The target was the bacterial regulatory protein MunI. The site for this nanobody was a patch of helices and connecting loops, where two phenylalanines lie among several glycines and charged residues.

Target sequence: MNKQTDLILIGEQIRKIRKEKGFSQEGFANFIEMNRGYYGTVERGEANVTVLNLLKILKGLDTTPNELFPPTTYRAKKNIG

Starting nanobody: QVQLVESGGGLVQAGGSLRLSCAASGFTFSNRVMGWYRQAPGKQRELVAAIFSNGNTYYADFVKGRFTISRGNAKNTVYLQMNSLSVEDTAVYYCATFGPIRDSSGLRFYWGQGTQVTVSS

The two are predicted to dock like this:
Amino acid sequence: MNKQTDLILIGEQIRKIRKEKGFSQEGFANFIEMNRGYYGTVERGEANVTVLNLLKILKGLDTTPNELFPPTTYRAKKNIG
Amino acid sequence: QVQLVESGGGLVQAGGSLRLSCAASGFTFSNRVMGWYRQAPGKQRELVAAIFSNGNTYYADFVKGRFTISRGNAKNTVYLQMNSLSVEDTAVYYCATFGPIRDSSGLRFYWGQGTQVTVSS
């Protein structure tokens, strides 16, 4: 799985959770003090989001990292050892 | 143990004002996102306003300018000042946590019982 695919999955999950909580995209970006254009690129998977920016998003959504990151199937395969 | 209790609803004429309160207990309030949702009969619940721990606010497009959300961390209370009300604002208003709260039963989402706001023409 390449880096671009992972960023798209993370962005899609951020968008899903934001919509479930009822925020508009522009309004949420302002709520967490993030540039609106940049935030849009994060949701679309076009930005390699920094850890600090991801933390701002998590705190604003009041959610955990497990809700944003794709599952790691490689950990499941290693559990046989 | 964790409780959210809304108050301040009632009947008001169009153009009027109401102030809703939400008293929270059983968790650390000051570092959470809190918000108000509303649900009119036959409609889906919708976000009205949210307040972040640093005091930043969010308002749905339909509410900006008429409503003000605030928090009193010393009183563990969230407020919604609603001005210039119209009949379209008629709904049950709910206070809610945006993320789960750990209690003795695990992580749970909490909502209040709601307070009715009715706007007459």
């Amino acid at each position: 799985m390449n880096k671009q695919t992972d960023l798209i999955l993370i962005g899609e999950q951020i968008r899903k959770i934001r919509k479930e909580k009822g925020f508009s995209q522009e309004g949420f970006a302002n709520f967490i003090e993030m540039n609106r254009g940049y935030y849009g690129t994060v949701e679309r998977g076009e930005a390699n989001v920094t850890v600090l920016n991801l933390l701002k998003i998590l705190k604003g959504l009041d959610t955990t990292p497990n809700e944003l990151f794709p599952p790691t199937t490689y950990r499941a395969k290693k559990n046989i050892g | 143990q964790v409780q959210l209790v809304e108050s301040g609803g009632g009947l008001v004429q169009a153009g009027g004002s109401l102030r809703l309160s939400c008293a929270a207990s059983g968790f650390t309030f000051s570092n959470r996102v809190m918000g108000w949702y509303r649900q009119a009969p036959g409609k889906q619940r919708e976000l009205v306003a949210a307040i972040f721990s640093n005091g930043n606010t969010y308002y749905a497009d339909f509410v900006k300018g008429r409503f003000t959300i605030s928090r009193g961390n010393a009183k563990n209370t969230v407020y919604l000042q609603m001005n210039s009300l119209s009949v379209e604002d008629t709904a049950v208003y709910y206070c809610a946590t945006f993320g789960p709260i750990r209690d003795s039963s695990g992580l749970r989402f909490y909502w209040g019982q709601g307070t009715q706001v009715t706007v007459s023409s």

All structures and binding effects described here were computed, not observed in experiments. Residues are numbered sequentially along each chain rather than by an antibody scheme. Each candidate was made from the best design so far, the incumbent, and compared with it.

The first candidate carried F52S in CDR2, where Phe52 had rested against the target's Phe31, Lys59 and Gly60. Predicted affinity rose, and this became the incumbent. Ser52 kept only the Phe31 contact, so the ring may have been crowding the helix that carries Lys59 and Gly60.

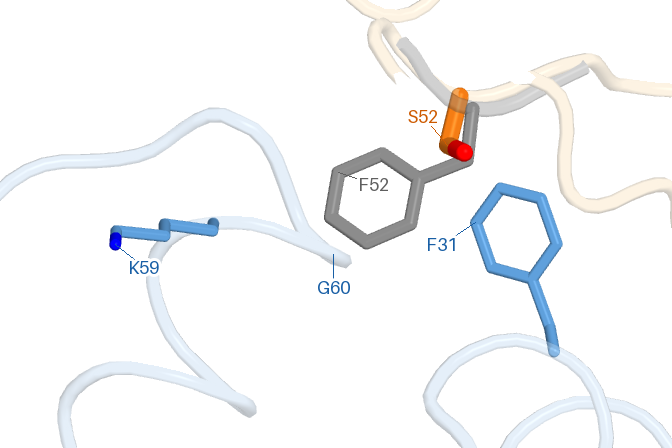
F52S beside Phe31, Lys59 and Gly60, with the old side chain gray, the new one orange and target residues blue. Here and below, any dashes link polar atoms that lie close in one sampled model; the text counts only contacts that most of the models share.

In CDR3, F98I replaced a phenylalanine that lay against the target's Lys21 and Phe23 and hydrogen-bonded to Lys21 through its own backbone. The edit was predicted to improve binding and was carried forward. Ile98 held those contacts and also reached the target's Asp62, while the binder's Gly99 gained a backbone hydrogen bond to that aspartate. A smaller hydrophobic side chain probably let the loop settle closer.

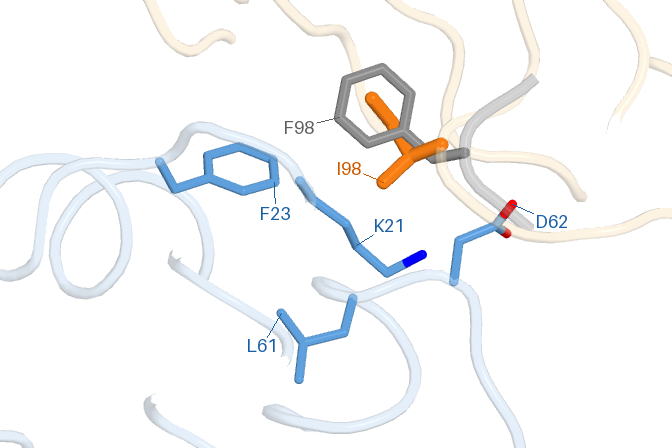
F98I with target residues Lys21, Phe23, Leu61 and Asp62.

Y58E changed a CDR2 tyrosine that covered the target's Phe23, Gly27 and Phe31 and hydrogen-bonded to the Ser24 backbone. Predicted affinity fell sharply. Glu58 touched the same three residues but lacked the bond. Elsewhere in the binder, Tyr37 lost its hydrogen bond to the Lys21 backbone and Asn56 its packing against Phe31, although Ile98 reached the target's Leu61. Burying a carboxylate beside two aromatic rings was probably costly.

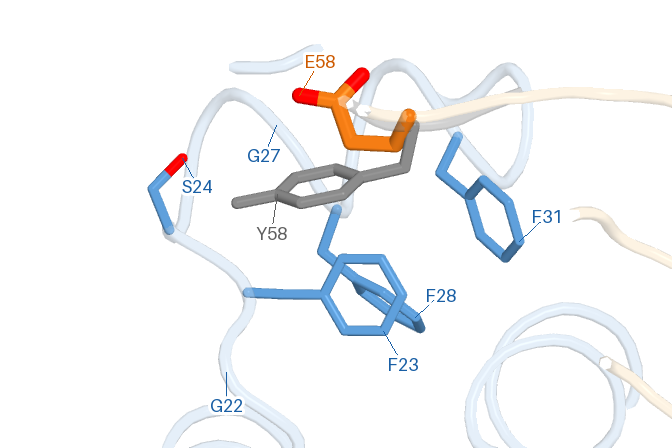
Y58E with target residues Phe23, Ser24, Gly27 and Phe31.

Y58H put a different ring in place of the same tyrosine. This candidate was predicted to bind more weakly. His58 kept the packing partners but also missed Ser24. The binder's Ile98 again reached Leu61, while its Tyr37 lost the Lys21 bond and its Leu47 left Phe23. Histidine may have suited the aromatic surface better than glutamate did, while lacking the reach of tyrosine's hydroxyl.

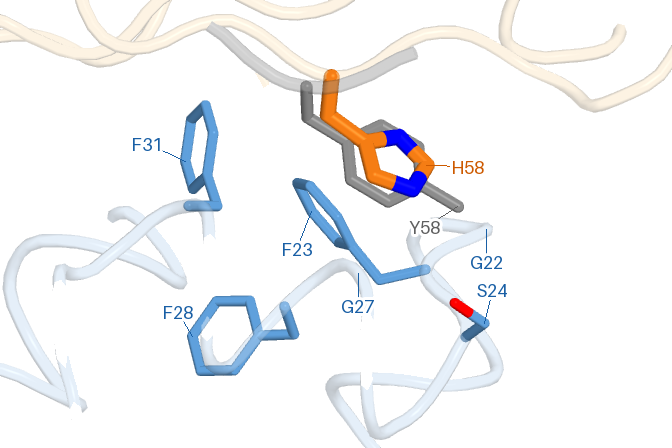
Y58H with target residues Phe23, Ser24, Gly27 and Phe31.

G99L added a side chain to the CDR3 glycine whose backbone bonded to the target's Asp62. Predicted affinity was far lower. The nanobody could not be placed reliably on the target, so there were no new contacts to interpret. Leucine may have been too bulky, or the loop may have needed a conformation that glycine adopts more easily.

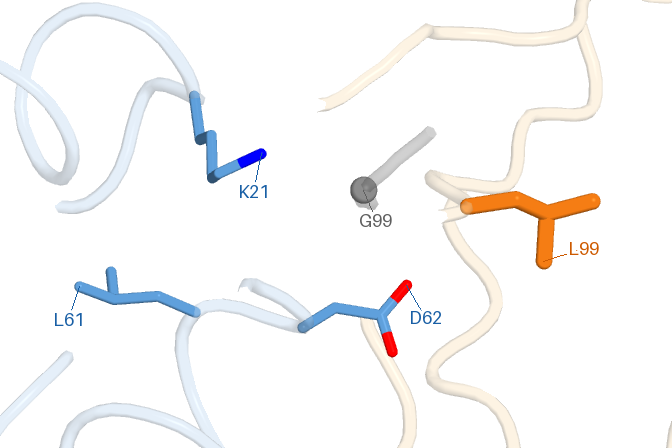
G99L laid onto the earlier design's pose, near target residues Lys21, Leu61 and Asp62.

In CDR1, V33T altered a valine that touched the target's Phe31 and Asp62 and made a backbone hydrogen bond to the latter. The edit was predicted to diminish binding. Thr33 retained Phe31 but lost both interactions with Asp62. Threonine is nearly valine's shape, which suggests that the trouble was a hydroxyl where a methyl group had been.

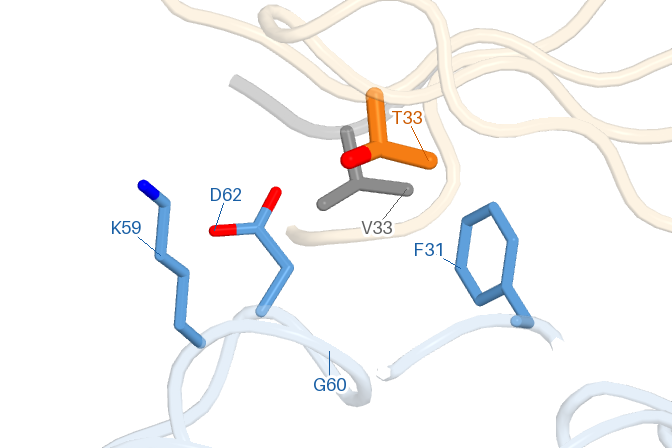
V33T with target residues Phe31, Gly60 and Asp62.

V33L lengthened that same side chain between Phe31 and Asp62 while keeping it hydrophobic. Predicted affinity fell steeply. Leu33 touched the target's Phe31 and Gly60 but no longer engaged Asp62, and the binder's Ile98 stopped packing against Lys21. Taken with threonine, this suggested that the position needed both valine's compact shape and its nonpolar surface.

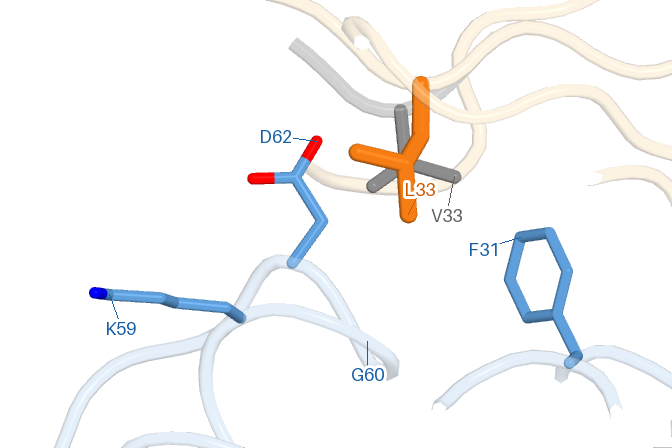
V33L with target residues Phe31, Gly60 and Asp62.

I98L moved the branch point of the CDR3 isoleucine, which contacted the target's Lys21, Phe23 and Asp62. Predicted affinity was about the same, and the incumbent stayed. Leu98 gave up packing against Lys21 but kept the backbone bond and the other contacts. Either isomer apparently covered Phe23 adequately.

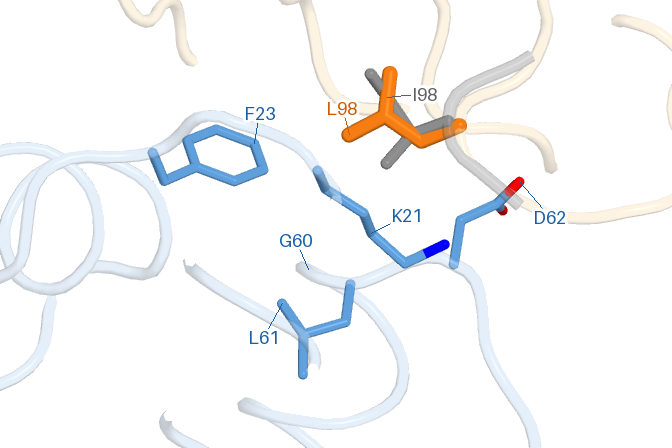
I98L with target residues Lys21, Phe23 and Asp62.

A50L enlarged a CDR2 alanine that sat against the target's Phe23 and Phe31. It was predicted to impair binding severely. Leu50 still touched both rings, and the binder's Tyr58 gained a bond to the target's Gly22 backbone. However, two framework contacts disappeared: Tyr37's bond to Lys21 and Leu47's packing against Phe23. The extra bulk probably wedged the surfaces apart.

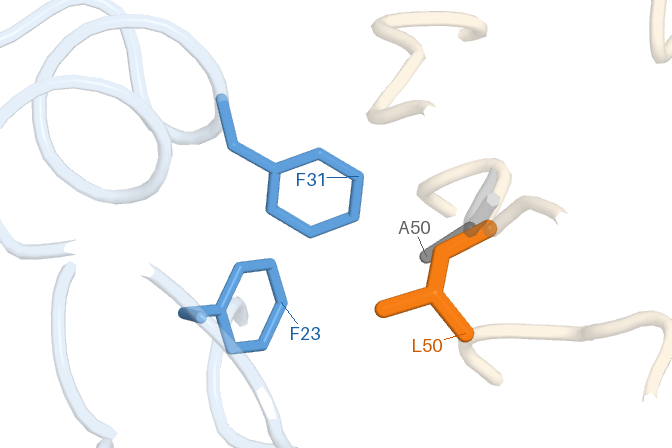
A50L with target residues Phe23 and Phe31.

A50S instead added a hydroxyl to the alanine facing those two rings. Predicted affinity was lower. Ser50 touched only Phe23, while the binder's Ile98 picked up the target's Leu61. Serine is small, so the likelier cost was placing a polar group in a hydrophobic spot.

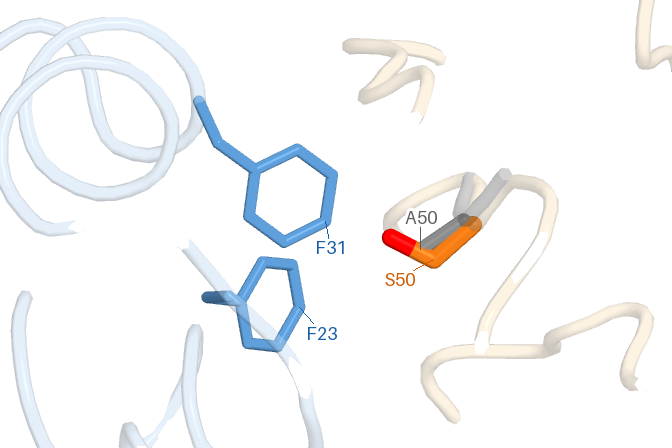
A50S with target residues Phe23 and Phe31.

G99A added just a methyl group to the binder's glycine that bonded to Asp62. The candidate was predicted to bind more weakly. Ala99 rested against the target's Asp62 without the backbone hydrogen bond. That alanine hurt and leucine hurt more was consistent with tight space or a loop shape that favored glycine.

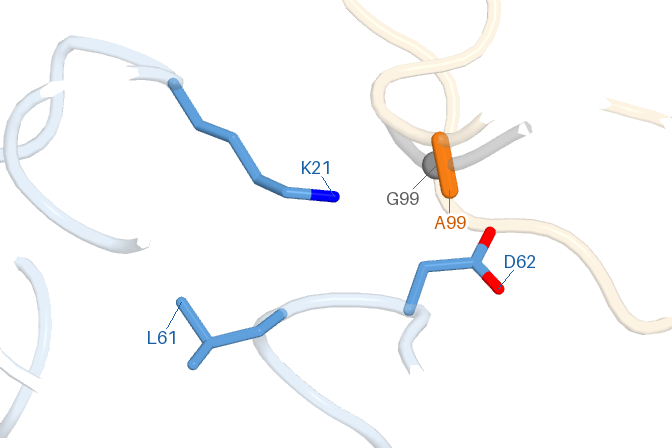
G99A with target residues Lys21, Leu61 and Asp62.

One position along CDR3, P100K replaced a proline that only grazed the target's Asp62. This edit was predicted to boost binding, and it joined F52S and F98I in the incumbent. Lys100 made only marginal contact with the target's Asp62 and Glu67. The binder's Phe109 now met Lys21, while Ile98 lost its Asp62 contact and Gly99 its hydrogen bond, so that bond alone was unlikely to explain the preference for glycine. The contacts did not clearly account for the gain, though attraction to the two acidic residues or a freer loop could have contributed.

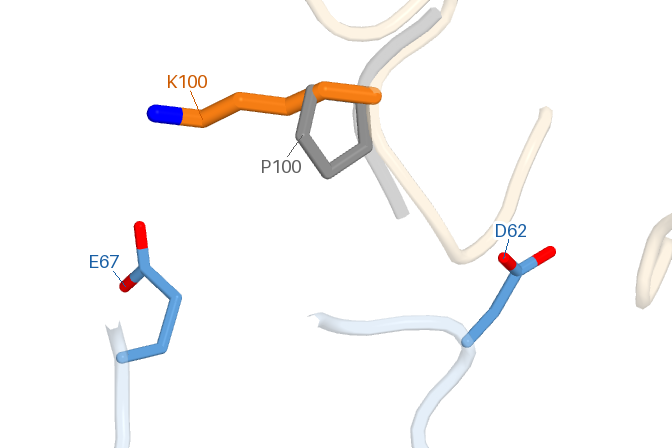
P100K with target residues Asp62 and Glu67.

I98L was then tried in the new incumbent, where Ile98 lay against the target's Phe23 and bonded to Lys21 through its backbone. Predicted affinity was essentially unchanged, and isoleucine stayed. Leu98 preserved both interactions, and the binder's Ala50 regained a Phe31 contact that had lapsed. The two isomers again seemed interchangeable.

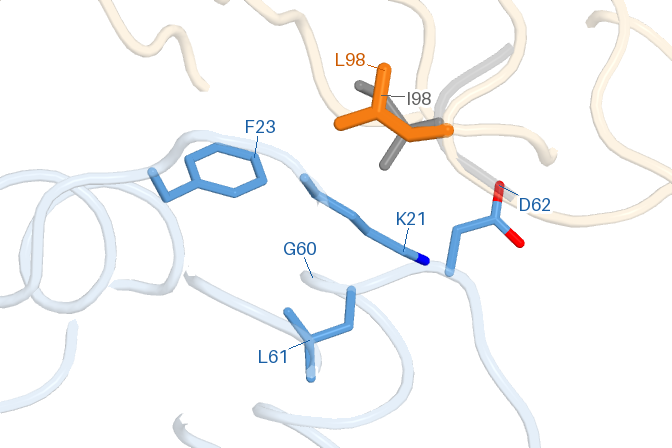
I98L with target residues Lys21, Phe23, Leu61 and Asp62.

I98E put an acid in place of the same isoleucine, beside the target's Lys21 and Phe23. The candidate was predicted to bind far more weakly. Glu98 kept the backbone bond but lost Phe23 and formed no salt bridge with the lysine. The binder's Phe109 left Lys21, although Ala50 touched Phe31 again. Across the four residues seen here, a medium-sized hydrophobic side chain appeared to fit best.

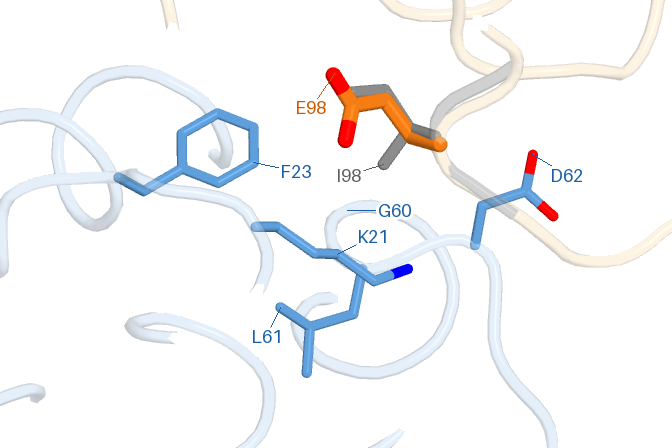
I98E with target residues Lys21, Phe23 and Asp62.

In CDR2, I51D changed an isoleucine that only brushed the target's Phe31. Predicted affinity held about level, and the edit was not kept. Asp51 was just as peripheral, which probably explains why so large a chemical change mattered little at the interface.

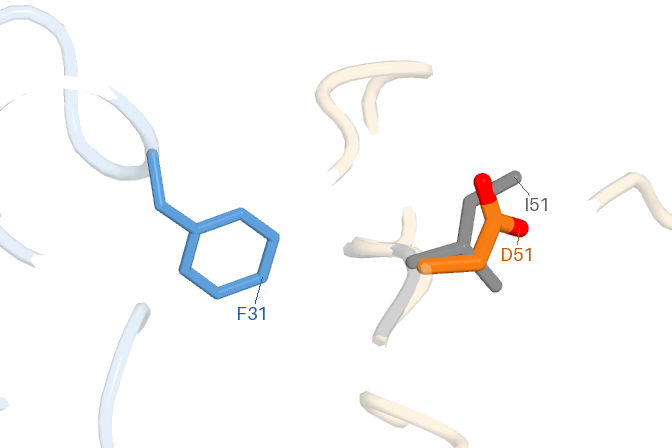
I51D with the target's Phe31.

T57I replaced a CDR2 threonine that also had scant contact with the target's Phe31. It was predicted to leave binding much as it was, so the incumbent remained. Ile57 hardly reached the ring either, and its added hydrophobic surface presumably went unused.

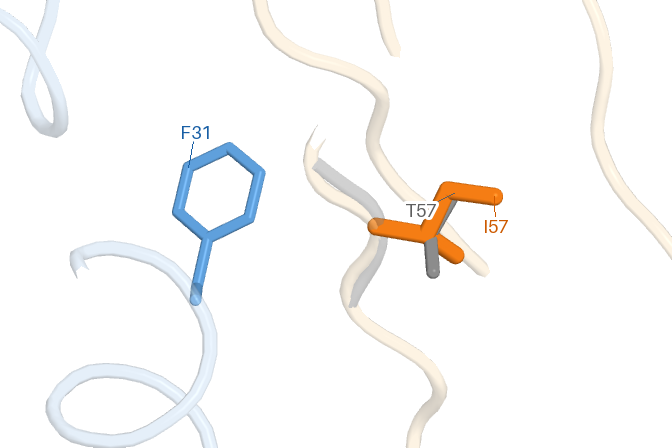
T57I with the target's Phe31.

The best design overall carried F52S, F98I and P100K. Its predicted affinity was far higher than that of the starting nanobody, and its interface was modelled with confidence.

Final nanobody: QVQLVESGGGLVQAGGSLRLSCAASGFTFSNRVMGWYRQAPGKQRELVAAISSNGNTYYADFVKGRFTISRGNAKNTVYLQMNSLSVEDTAVYYCATIGKIRDSSGLRFYWGQGTQVTVSS

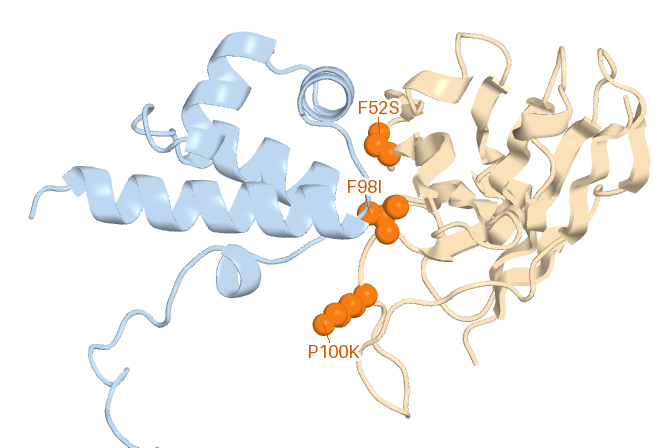
The final complex, with the target pale blue, the binder pale orange and the side chains changed by F52S, F98I and P100K as orange spheres.

The predictions favored a binder that covered the target's Phe23 and Phe31 without crowding them. On the nanobody, that meant a compact valine at 33, a small nonpolar alanine at 50, a tyrosine at 58 that also reached the target's Ser24 backbone, and isoleucine or leucine at 98. Serine was preferred to phenylalanine at 52, glycine to larger residues at 99, and lysine to proline at 100, near the target's acidic edge.

Several unedited binder residues completed the modelled interface: Arg32 formed a salt bridge with Asp62, Tyr37 and Phe109 met Lys21, Leu47 lay against Gly22 and Phe23, and Asn56 bonded to Glu33 and the Phe31 backbone. Binder positions 51 and 57 were indifferent to the edits tried. The predictions argued against extra bulk at 33, 50 or 99, hydroxyls at 33 or 50, histidine at 58, and acidic side chains at 58 or 98.